Engineer: How does a nanobody grip a surface where acidic side chains, costly to strip of water, lie among hydrophobic patches? That is the problem posed by this DUF7344 domain-containing protein from Natronoarchaeum.

The target sequence: MVGTTTDTAAIAPLAHERRRTVLRRLREYGMPMTLADLADEVVGSENDEPVPELSGEEVTRVAARLHHVDLPKLAEAGFLTYDLQTNVVRLSERGETFDYETIPMAMP

The starting nanobody: QVQLVESGGGLVQPGGSLRLSCAASGFIFSESLMYWVRQAPGKGPEWLSHMFGLNNYKKYTDSVKGRFTISRDNAKNTLYLQMNSLKPDDTAVYYCVARVDGVTIKRYWGQGTQVTVSS

Predicted structure:
Amino acid sequence: MVGTTTDTAAIAPLAHERRRTVLRRLREYGMPMTLADLADEVVGSENDEPVPELSGEEVTRVAARLHHVDLPKLAEAGFLTYDLQTNVVRLSERGETFDYETIPMAMP
Amino acid sequence: QVQLVESGGGLVQPGGSLRLSCAASGFIFSESLMYWVRQAPGKGPEWLSHMFGLNNYKKYTDSVKGRFTISRDNAKNTLYLQMNSLKPDDTAVYYCVARVDGVTIKRYWGQGTQVTVSS
Repeated sequence: MVGTTTDTAAIAPLAHERRRTVLRRLREYGMPMTLADLADEVVGSENDEPVPELSGEEVTRVAARLHHVDLPKLAEAGFLTYDLQTNVVRLSERGETFDYETIPMAMP
Repeated sequence: QVQLVESGGGLVQPGGSLRLSCAASGFIFSESLMYWVRQAPGKGPEWLSHMFGLNNYKKYTDSVKGRFTISRDNAKNTLYLQMNSLKPDDTAVYYCVARVDGVTIKRYWGQGTQVTVSS
């Protein structure tokens, strides 16, 4: 991946596993996805549970954190766009091509 | 207000096929994540397949991959499950489930339709 190993400041937001899960699911499932779609996938991944069995309360709580924190940080870093009116999320070209497998796991 | 009504169940011989339908109302169907879940006698619910509203991605549990196909018709607000190569182990009540995205994220279940695979 061109340029992925030299841009440490631009990859700091991806030190969080949840944010990598968001990008991985968008890349895997295609676009667009809603905030709720991503919240399901995050909770399912973190709990190792099938999507239909997820707690609606926990999914709602994760959706709130994605909405207020994770999606804005990923958008600010240029990995995705997040439309607040429709709650629709789309990968950017950088989000589609970035090699997040090279991200240092020890970053705070 | 949210209503999900399954139909198309019945008795079928092993190796046979059935097509289940789920008529939906009371929410924006075209944007909603939809699921098929089954529950066999004496067992807990088993997720089979789901389909996103805004993209075409479909996911299946291993036991039905290659035999079952989920699809939707947004013009008719209807979800489908085409079931081929049915086995006695597929005997269950089949439920349509919708994730409805409002102020809170809620899942709604239909009443179920019985599928029985027997000689």

Analyst: It needs polar partners for the charges it buries and a close fit elsewhere. All structures and outcomes here are computational predictions, with nothing measured. Numbering runs sequentially along each chain, not by an antibody scheme.

Engineer: Take tyrosine in place of Phe52, in CDR2, where the ring rests against target Tyr29, Met33 and Asp37.

Analyst: It probably ranks lower, so the starting nanobody remains the working design. The tyrosine hydrogen-bonds to target Glu41 but leaves Met33, and binder Leu54 and Asn55 lose contacts with target Pro32. Here the new bond may not repay those losses.

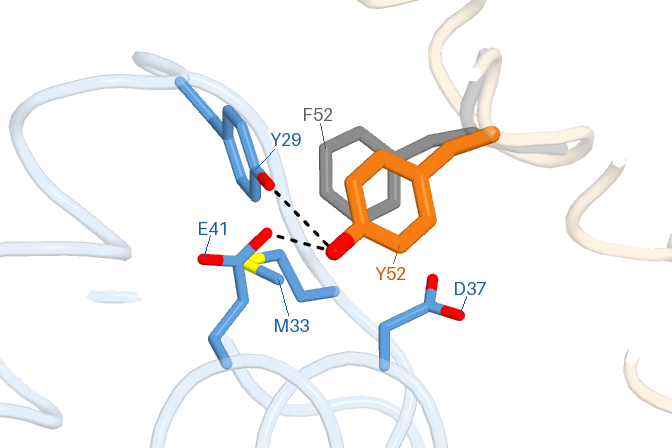
Tyrosine in place of Phe52 near target Tyr29, Met33, Asp37 and Glu41, with the old side chain gray, the new orange and the target blue. Throughout, dashed lines are the polar contacts of just the one model drawn; the description keeps to bonds found in a majority of the models.

Engineer: What about lysine in place of Arg107? This CDR3 arginine forms a salt bridge with target Asp40, touches Pro52 and hydrogen-bonds to the target backbone at Val51 and Leu54.

Analyst: That variant ranks lower, with no reliable binding pose. Positive charge alone seems insufficient; lysine lacks arginine's broad, flat end.

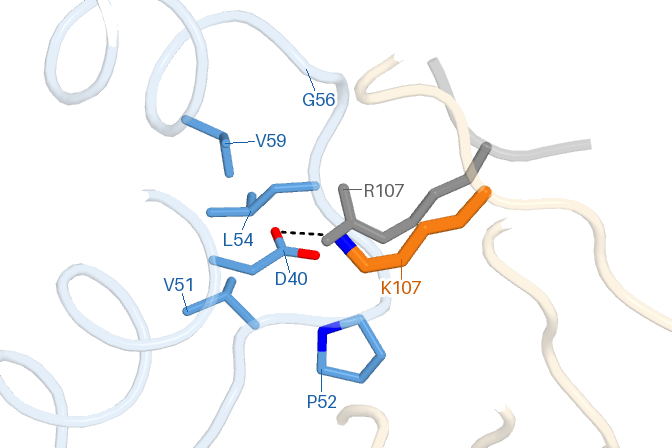
Lysine in place of Arg107, near target Asp40, Val51, Pro52 and Leu54.

Engineer: And lysine in place of Arg99, also in CDR3, which pairs with target Asp37 and Asp40 and hydrogen-bonds to the Ala36 backbone?

Analyst: It ranks far lower, and its placement is uncertain. Arginine's forked tip can serve several acceptors at once, which lysine presumably cannot match here.

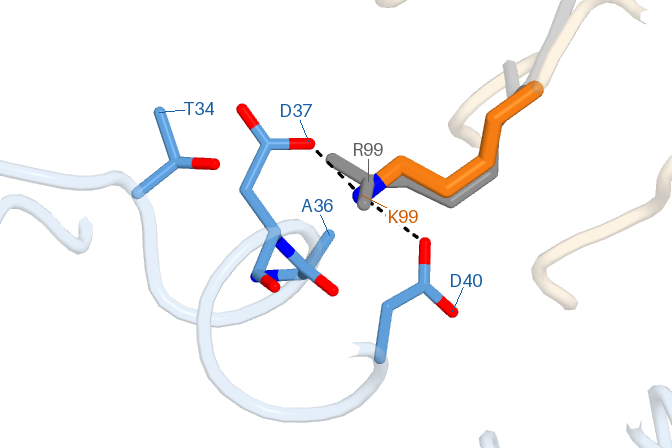
Lysine in place of Arg99, near target Ala36, Asp37 and Asp40.

Engineer: Consider asparagine in place of His50, a CDR2 residue that only grazes target Glu41 and Val51.

Analyst: The ranking falls far lower, with no convincing pose. Such faint contacts do not explain the drop.

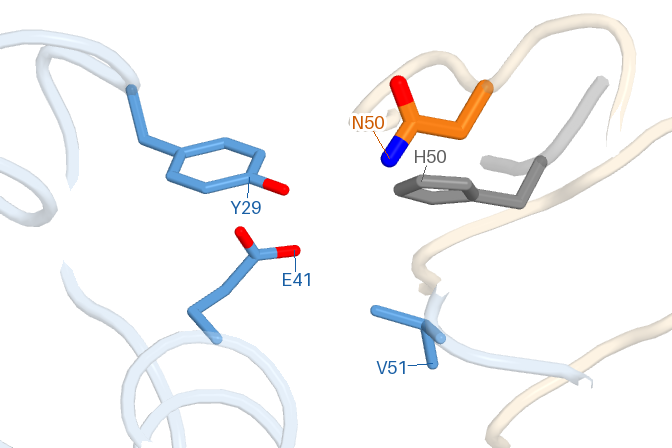
Asparagine in place of His50, near target Tyr29, Glu41 and Val51.

Engineer: Asn55, in CDR2, lies against target Met31 and hydrogen-bonds to the Pro32 backbone. What does proline in its place do?

Analyst: This variant ranks far lower and yields no trustworthy complex. Proline cannot donate a hydrogen bond, and its ring may distort the loop.

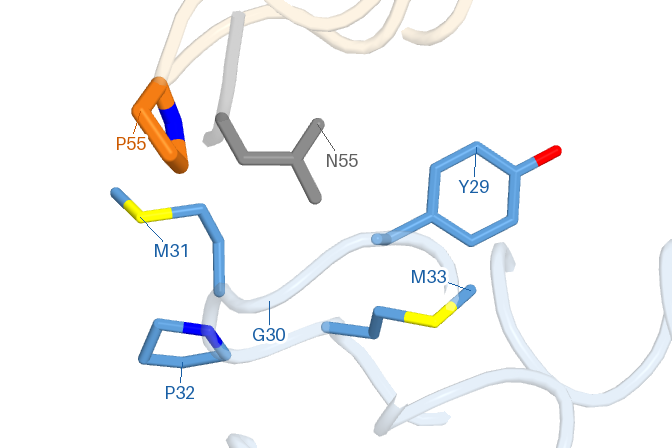
Proline in place of Asn55, near target Met31, Pro32 and Met33.

Engineer: Suppose we combine glycine in place of Asn55, asparagine in place of Arg99 and tyrosine in place of Ile105. That CDR3 isoleucine touches target Ala36 and Val59, and its backbone bonds to Thr60.

Analyst: Together they rank lower, without a dependable pose. Losing the arginine's salt bridges could contribute, but the three effects cannot be separated.

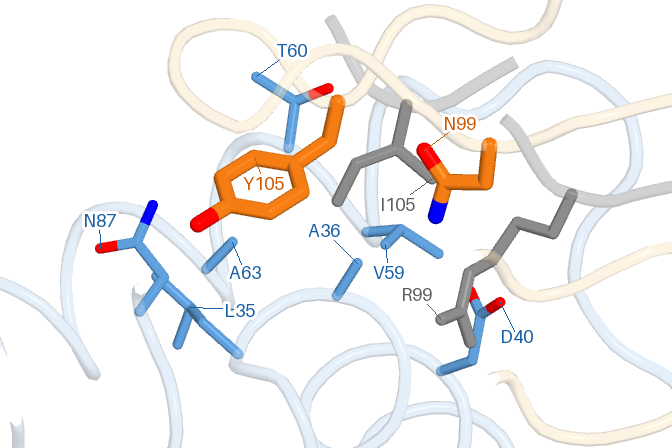
Tyrosine in place of Ile105 and asparagine in place of Arg99, near target Ala36, Asp40, Val59 and Thr60.

Engineer: How about just leucine in place of Ile105, against that same Ala36 and Val59 patch on the target?

Analyst: Far lower is where it ranks, and no clear pose emerges. The two are isomers, so isoleucine's branching close to the backbone may matter for fit or loop shape.

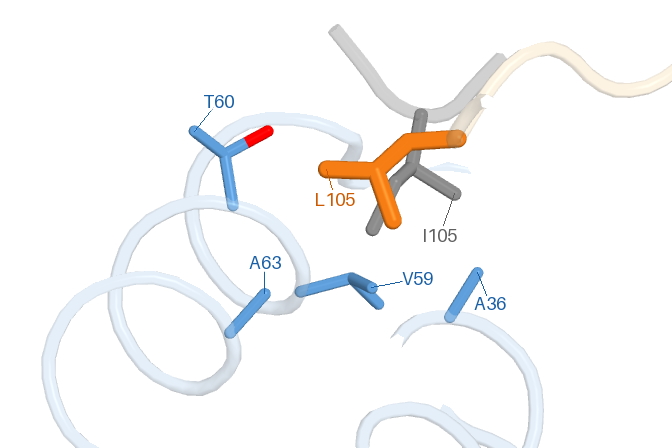
Leucine in place of Ile105, near target Ala36, Val59 and Thr60.

Engineer: What happens with tyrosine in place of Arg107, the residue linking target Asp40 to the loop around Pro52?

Analyst: It ranks higher and becomes the working design. Tyrosine hydrogen-bonds to target Asp40 and lies against Pro52, Gly56 and Val59. Binder His50 gains a bond to target Glu41, and binder Leu33 reaches Asp40, though Arg99 loses its salt bridge there. The ring plausibly fills this space better while still giving the acid a partner.

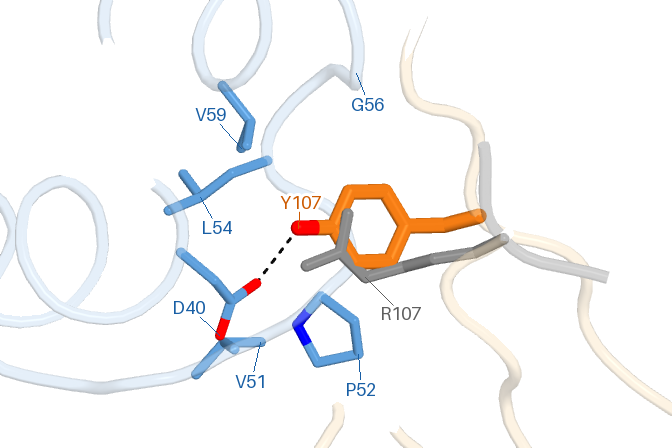
Tyrosine in place of Arg107, near target Asp40, Pro52, Gly56 and Val59.

Engineer: From there, take phenylalanine in place of Tyr35, arginine in place of Tyr57 and isoleucine in place of Lys59. Tyr35, in CDR1, bonds to target Asp40 and touches Pro52. In CDR2, Tyr57 meets target Tyr29, while Lys59 pairs with Glu28 and Glu41, close to the like-charged Arg25.

Analyst: The combination ranks far lower and cannot be placed confidently. Removing a hydroxyl and an amine may leave target acids unpartnered, though no mutation is isolated.

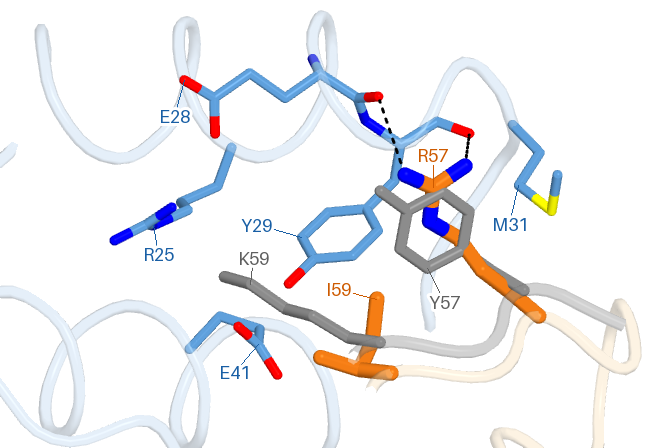
Isoleucine in place of Lys59 and arginine in place of Tyr57, near target Arg25, Glu28, Tyr29 and Glu41.

Engineer: Now tyrosine in place of Phe52, threonine in place of Asn55 and arginine in place of Tyr107. The old residues contact target Tyr29, Met31 and Asp40, respectively, among others.

Analyst: This set ranks far lower, with its pose unresolved. It undoes the favorable mutation at 107, but the other two may also contribute.

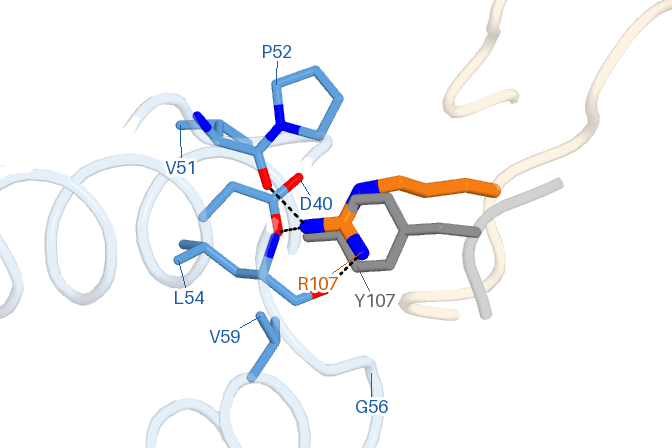
Arginine in place of Tyr107, near target Asp40, Pro52, Gly56 and Val59.

Engineer: What of alanine in place of Leu33, tyrosine in place of Phe52 and isoleucine in place of Thr104? Leu33, in CDR1, presses on target Asp40; Phe52 covers target Tyr29, Met33, Asp37 and Glu41; and Thr104, in CDR3, brushes target Thr60.

Analyst: This variant ranks far higher, and all three mutations enter the working design. Tyr52 keeps the ring contacts and hydrogen-bonds to both target Asp40 and Glu41. Ala33 makes no lasting contact, Ile104 still only skims the target, and binder His50 gains a bond to target Tyr29. Since Tyr52 alone probably ranks lower in the starting nanobody, context seems important. The smaller alanine may make room for the hydroxyl, but the credit belongs to the set.

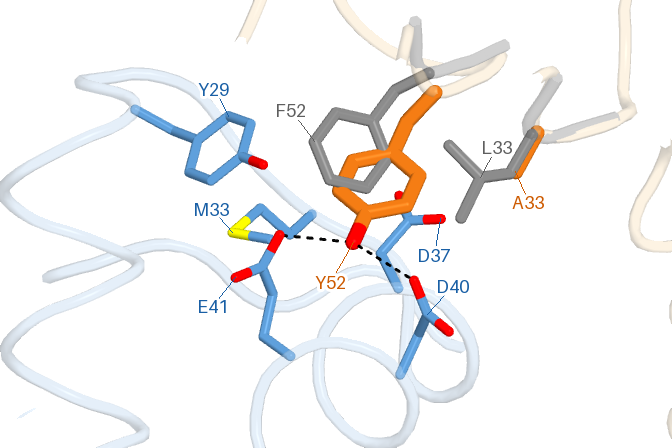
Tyrosine in place of Phe52 and alanine in place of Leu33, near target Tyr29, Asp37, Asp40 and Glu41.

Engineer: Within CDR2, consider proline in place of Tyr52, valine in place of Asn55 and aspartate in place of Asn56. Tyr52 has those two acid partners, Asn55 bonds to target Pro32, and Asn56 hardly reaches target Met31.

Analyst: They rank lower. Proline and valine touch only target Tyr29, and the aspartate finds no stable partner. The loop's lost hydrogen bonds are a likely cost.

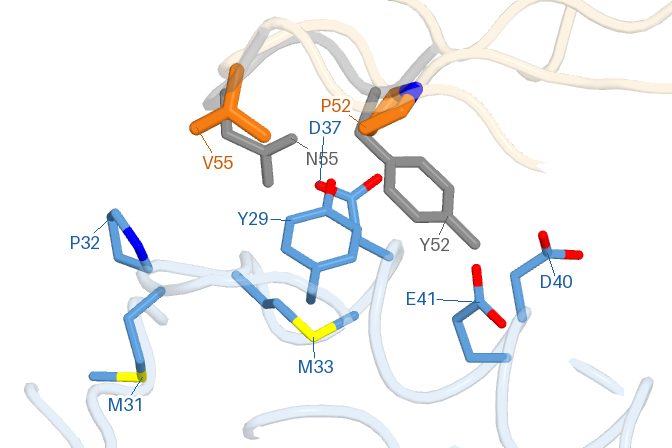
Proline in place of Tyr52 and valine in place of Asn55, near target Tyr29, Pro32, Asp40 and Glu41.

Engineer: And aspartate in place of Tyr35, lysine in place of Tyr52 and asparagine in place of Val103? Both tyrosines bond to target Asp40, while Val103, in CDR3, grazes target Thr60.

Analyst: The result ranks lower. Lys52 forms a salt bridge with target Glu41, but Asp35 and Asn103 scarcely engage the target. One charge pair apparently cannot make up for two rings and their bonds to Asp40.

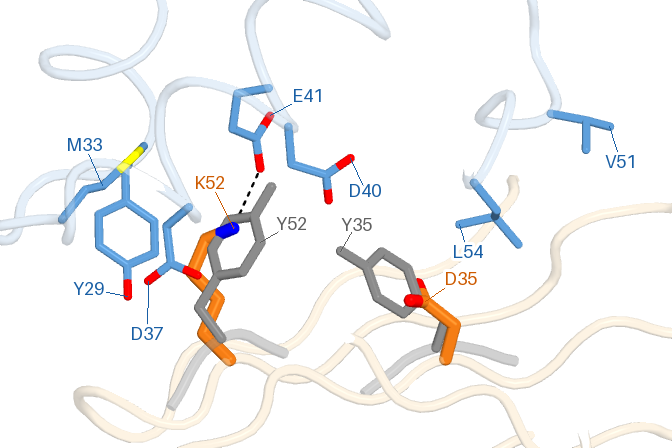
Lysine in place of Tyr52 and aspartate in place of Tyr35, near target Asp37, Asp40 and Glu41.

Engineer: Binder Leu54, in CDR2, nestles against target Pro32, Met33, Thr34 and Val88. How does glutamate in its place fare?

Analyst: It ranks lower. Glutamate holds no consistent contact, and binder Asn55 trades its bond to target Pro32 for one to Tyr29. A charge is probably unwelcome on this largely nonpolar patch.

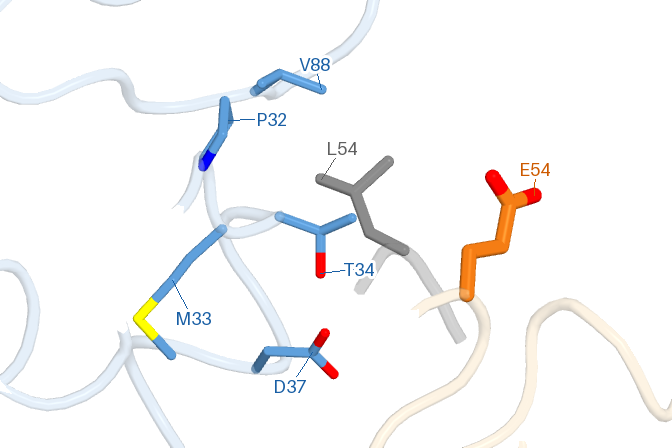
Glutamate in place of binder Leu54, near target Pro32, Met33, Thr34 and Val88.

Engineer: Take asparagine in place of Tyr52, tryptophan in place of Tyr57 and arginine in place of Ile105. On the target, Tyr52 bonds to Asp40 and Glu41, Tyr57 touches Glu28, Tyr29 and Met31, and Ile105 meets Ala36 and Val59.

Analyst: That trio ranks far lower. Arg105 adds a salt bridge to target Asp40, but Asn52 reaches only target Asp37, Trp57 loses target Glu28, and binder His50 loses both hydrogen bonds. The weakened CDR2 network may outweigh the new bridge.

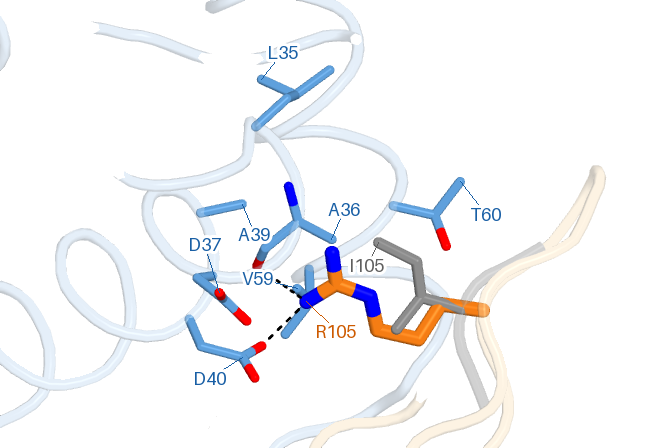
Arginine in place of Ile105, near target Ala36, Asp40 and Val59.

Engineer: What about leucine in place of Tyr35, valine in place of Ile104 and tyrosine in place of Ile105? The old residues bond to target Asp40, skim Thr60, and cover Ala36 and Val59, respectively.

Analyst: The ranking is far lower. Val104 settles against target Thr60 and Tyr105 extends to Ala63, yet Leu35 loses steady contact and binder Tyr52 no longer bonds to target Asp40. Extra packing seems a poor exchange for that acid's partners.

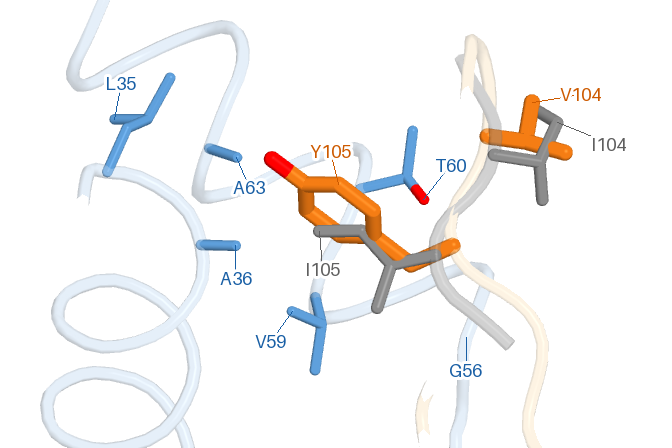
Tyrosine in place of Ile105 and valine in place of Ile104, near target Ala36, Val59, Thr60 and Ala63.

Engineer: Consider glutamate in place of Tyr52, arginine in place of Lys59 and arginine in place of Tyr107. Both tyrosines bond to target Asp40, and Lys59 pairs with target Glu28 and Glu41.

Analyst: This ranks far lower, and the nanobody shifts on the target. Glu52 sits near target Asp37, Arg59 touches target Tyr29 without salt bridges, and Arg107 pairs with Asp40 but gives up the ring's packing. Repulsion and lost contacts plausibly act together.

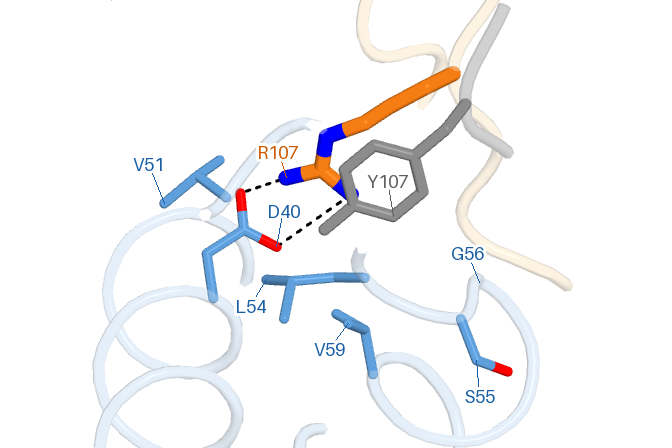
Arginine in place of Tyr107, near target Asp40, Leu54, Gly56 and Val59.

Engineer: Which design comes out best overall?

Analyst: The working design with Ala33, Tyr52, Ile104 and Tyr107, which ranks far higher than the start and has a confidently predicted interface.

Its sequence: QVQLVESGGGLVQPGGSLRLSCAASGFIFSESAMYWVRQAPGKGPEWLSHMYGLNNYKKYTDSVKGRFTISRDNAKNTLYLQMNSLKPDDTAVYYCVARVDGVIIKYYWGQGTQVTVSS

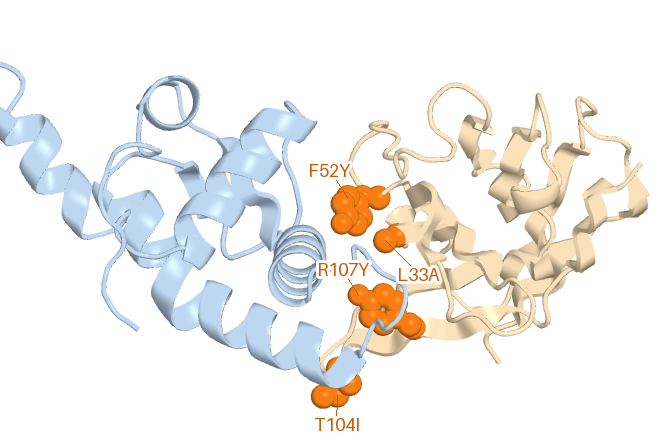
The final complex, with the target pale blue, the binder pale orange and side chains that differ from the start as orange spheres.

Engineer: So what does this target want from a binder?

Analyst: The predictions favor surrounding its acidic helix with hydrogen-bond donors that also pack well. Binder Tyr35, Tyr52 and Tyr107 converge on target Asp40, with Tyr52 favored in the company of Ala33 and Ile104. Binder Arg99 pairs with target Asp37 and Asp40, while His50 and Lys59 attend to Glu41.

Around that center, they favor hydrophobic Leu54 by target Pro32 and Val88, Asn55 bonding to the target backbone, aromatic Tyr57 against target Tyr29, and Ile105 against target Ala36 and Val59. They disfavor acids at binder position 54 or facing the target's carboxylates, proline at 55, and trading tyrosines for salt bridges. Even conservative swaps, such as lysine at 99 or leucine at 105, are predicted to cost a great deal.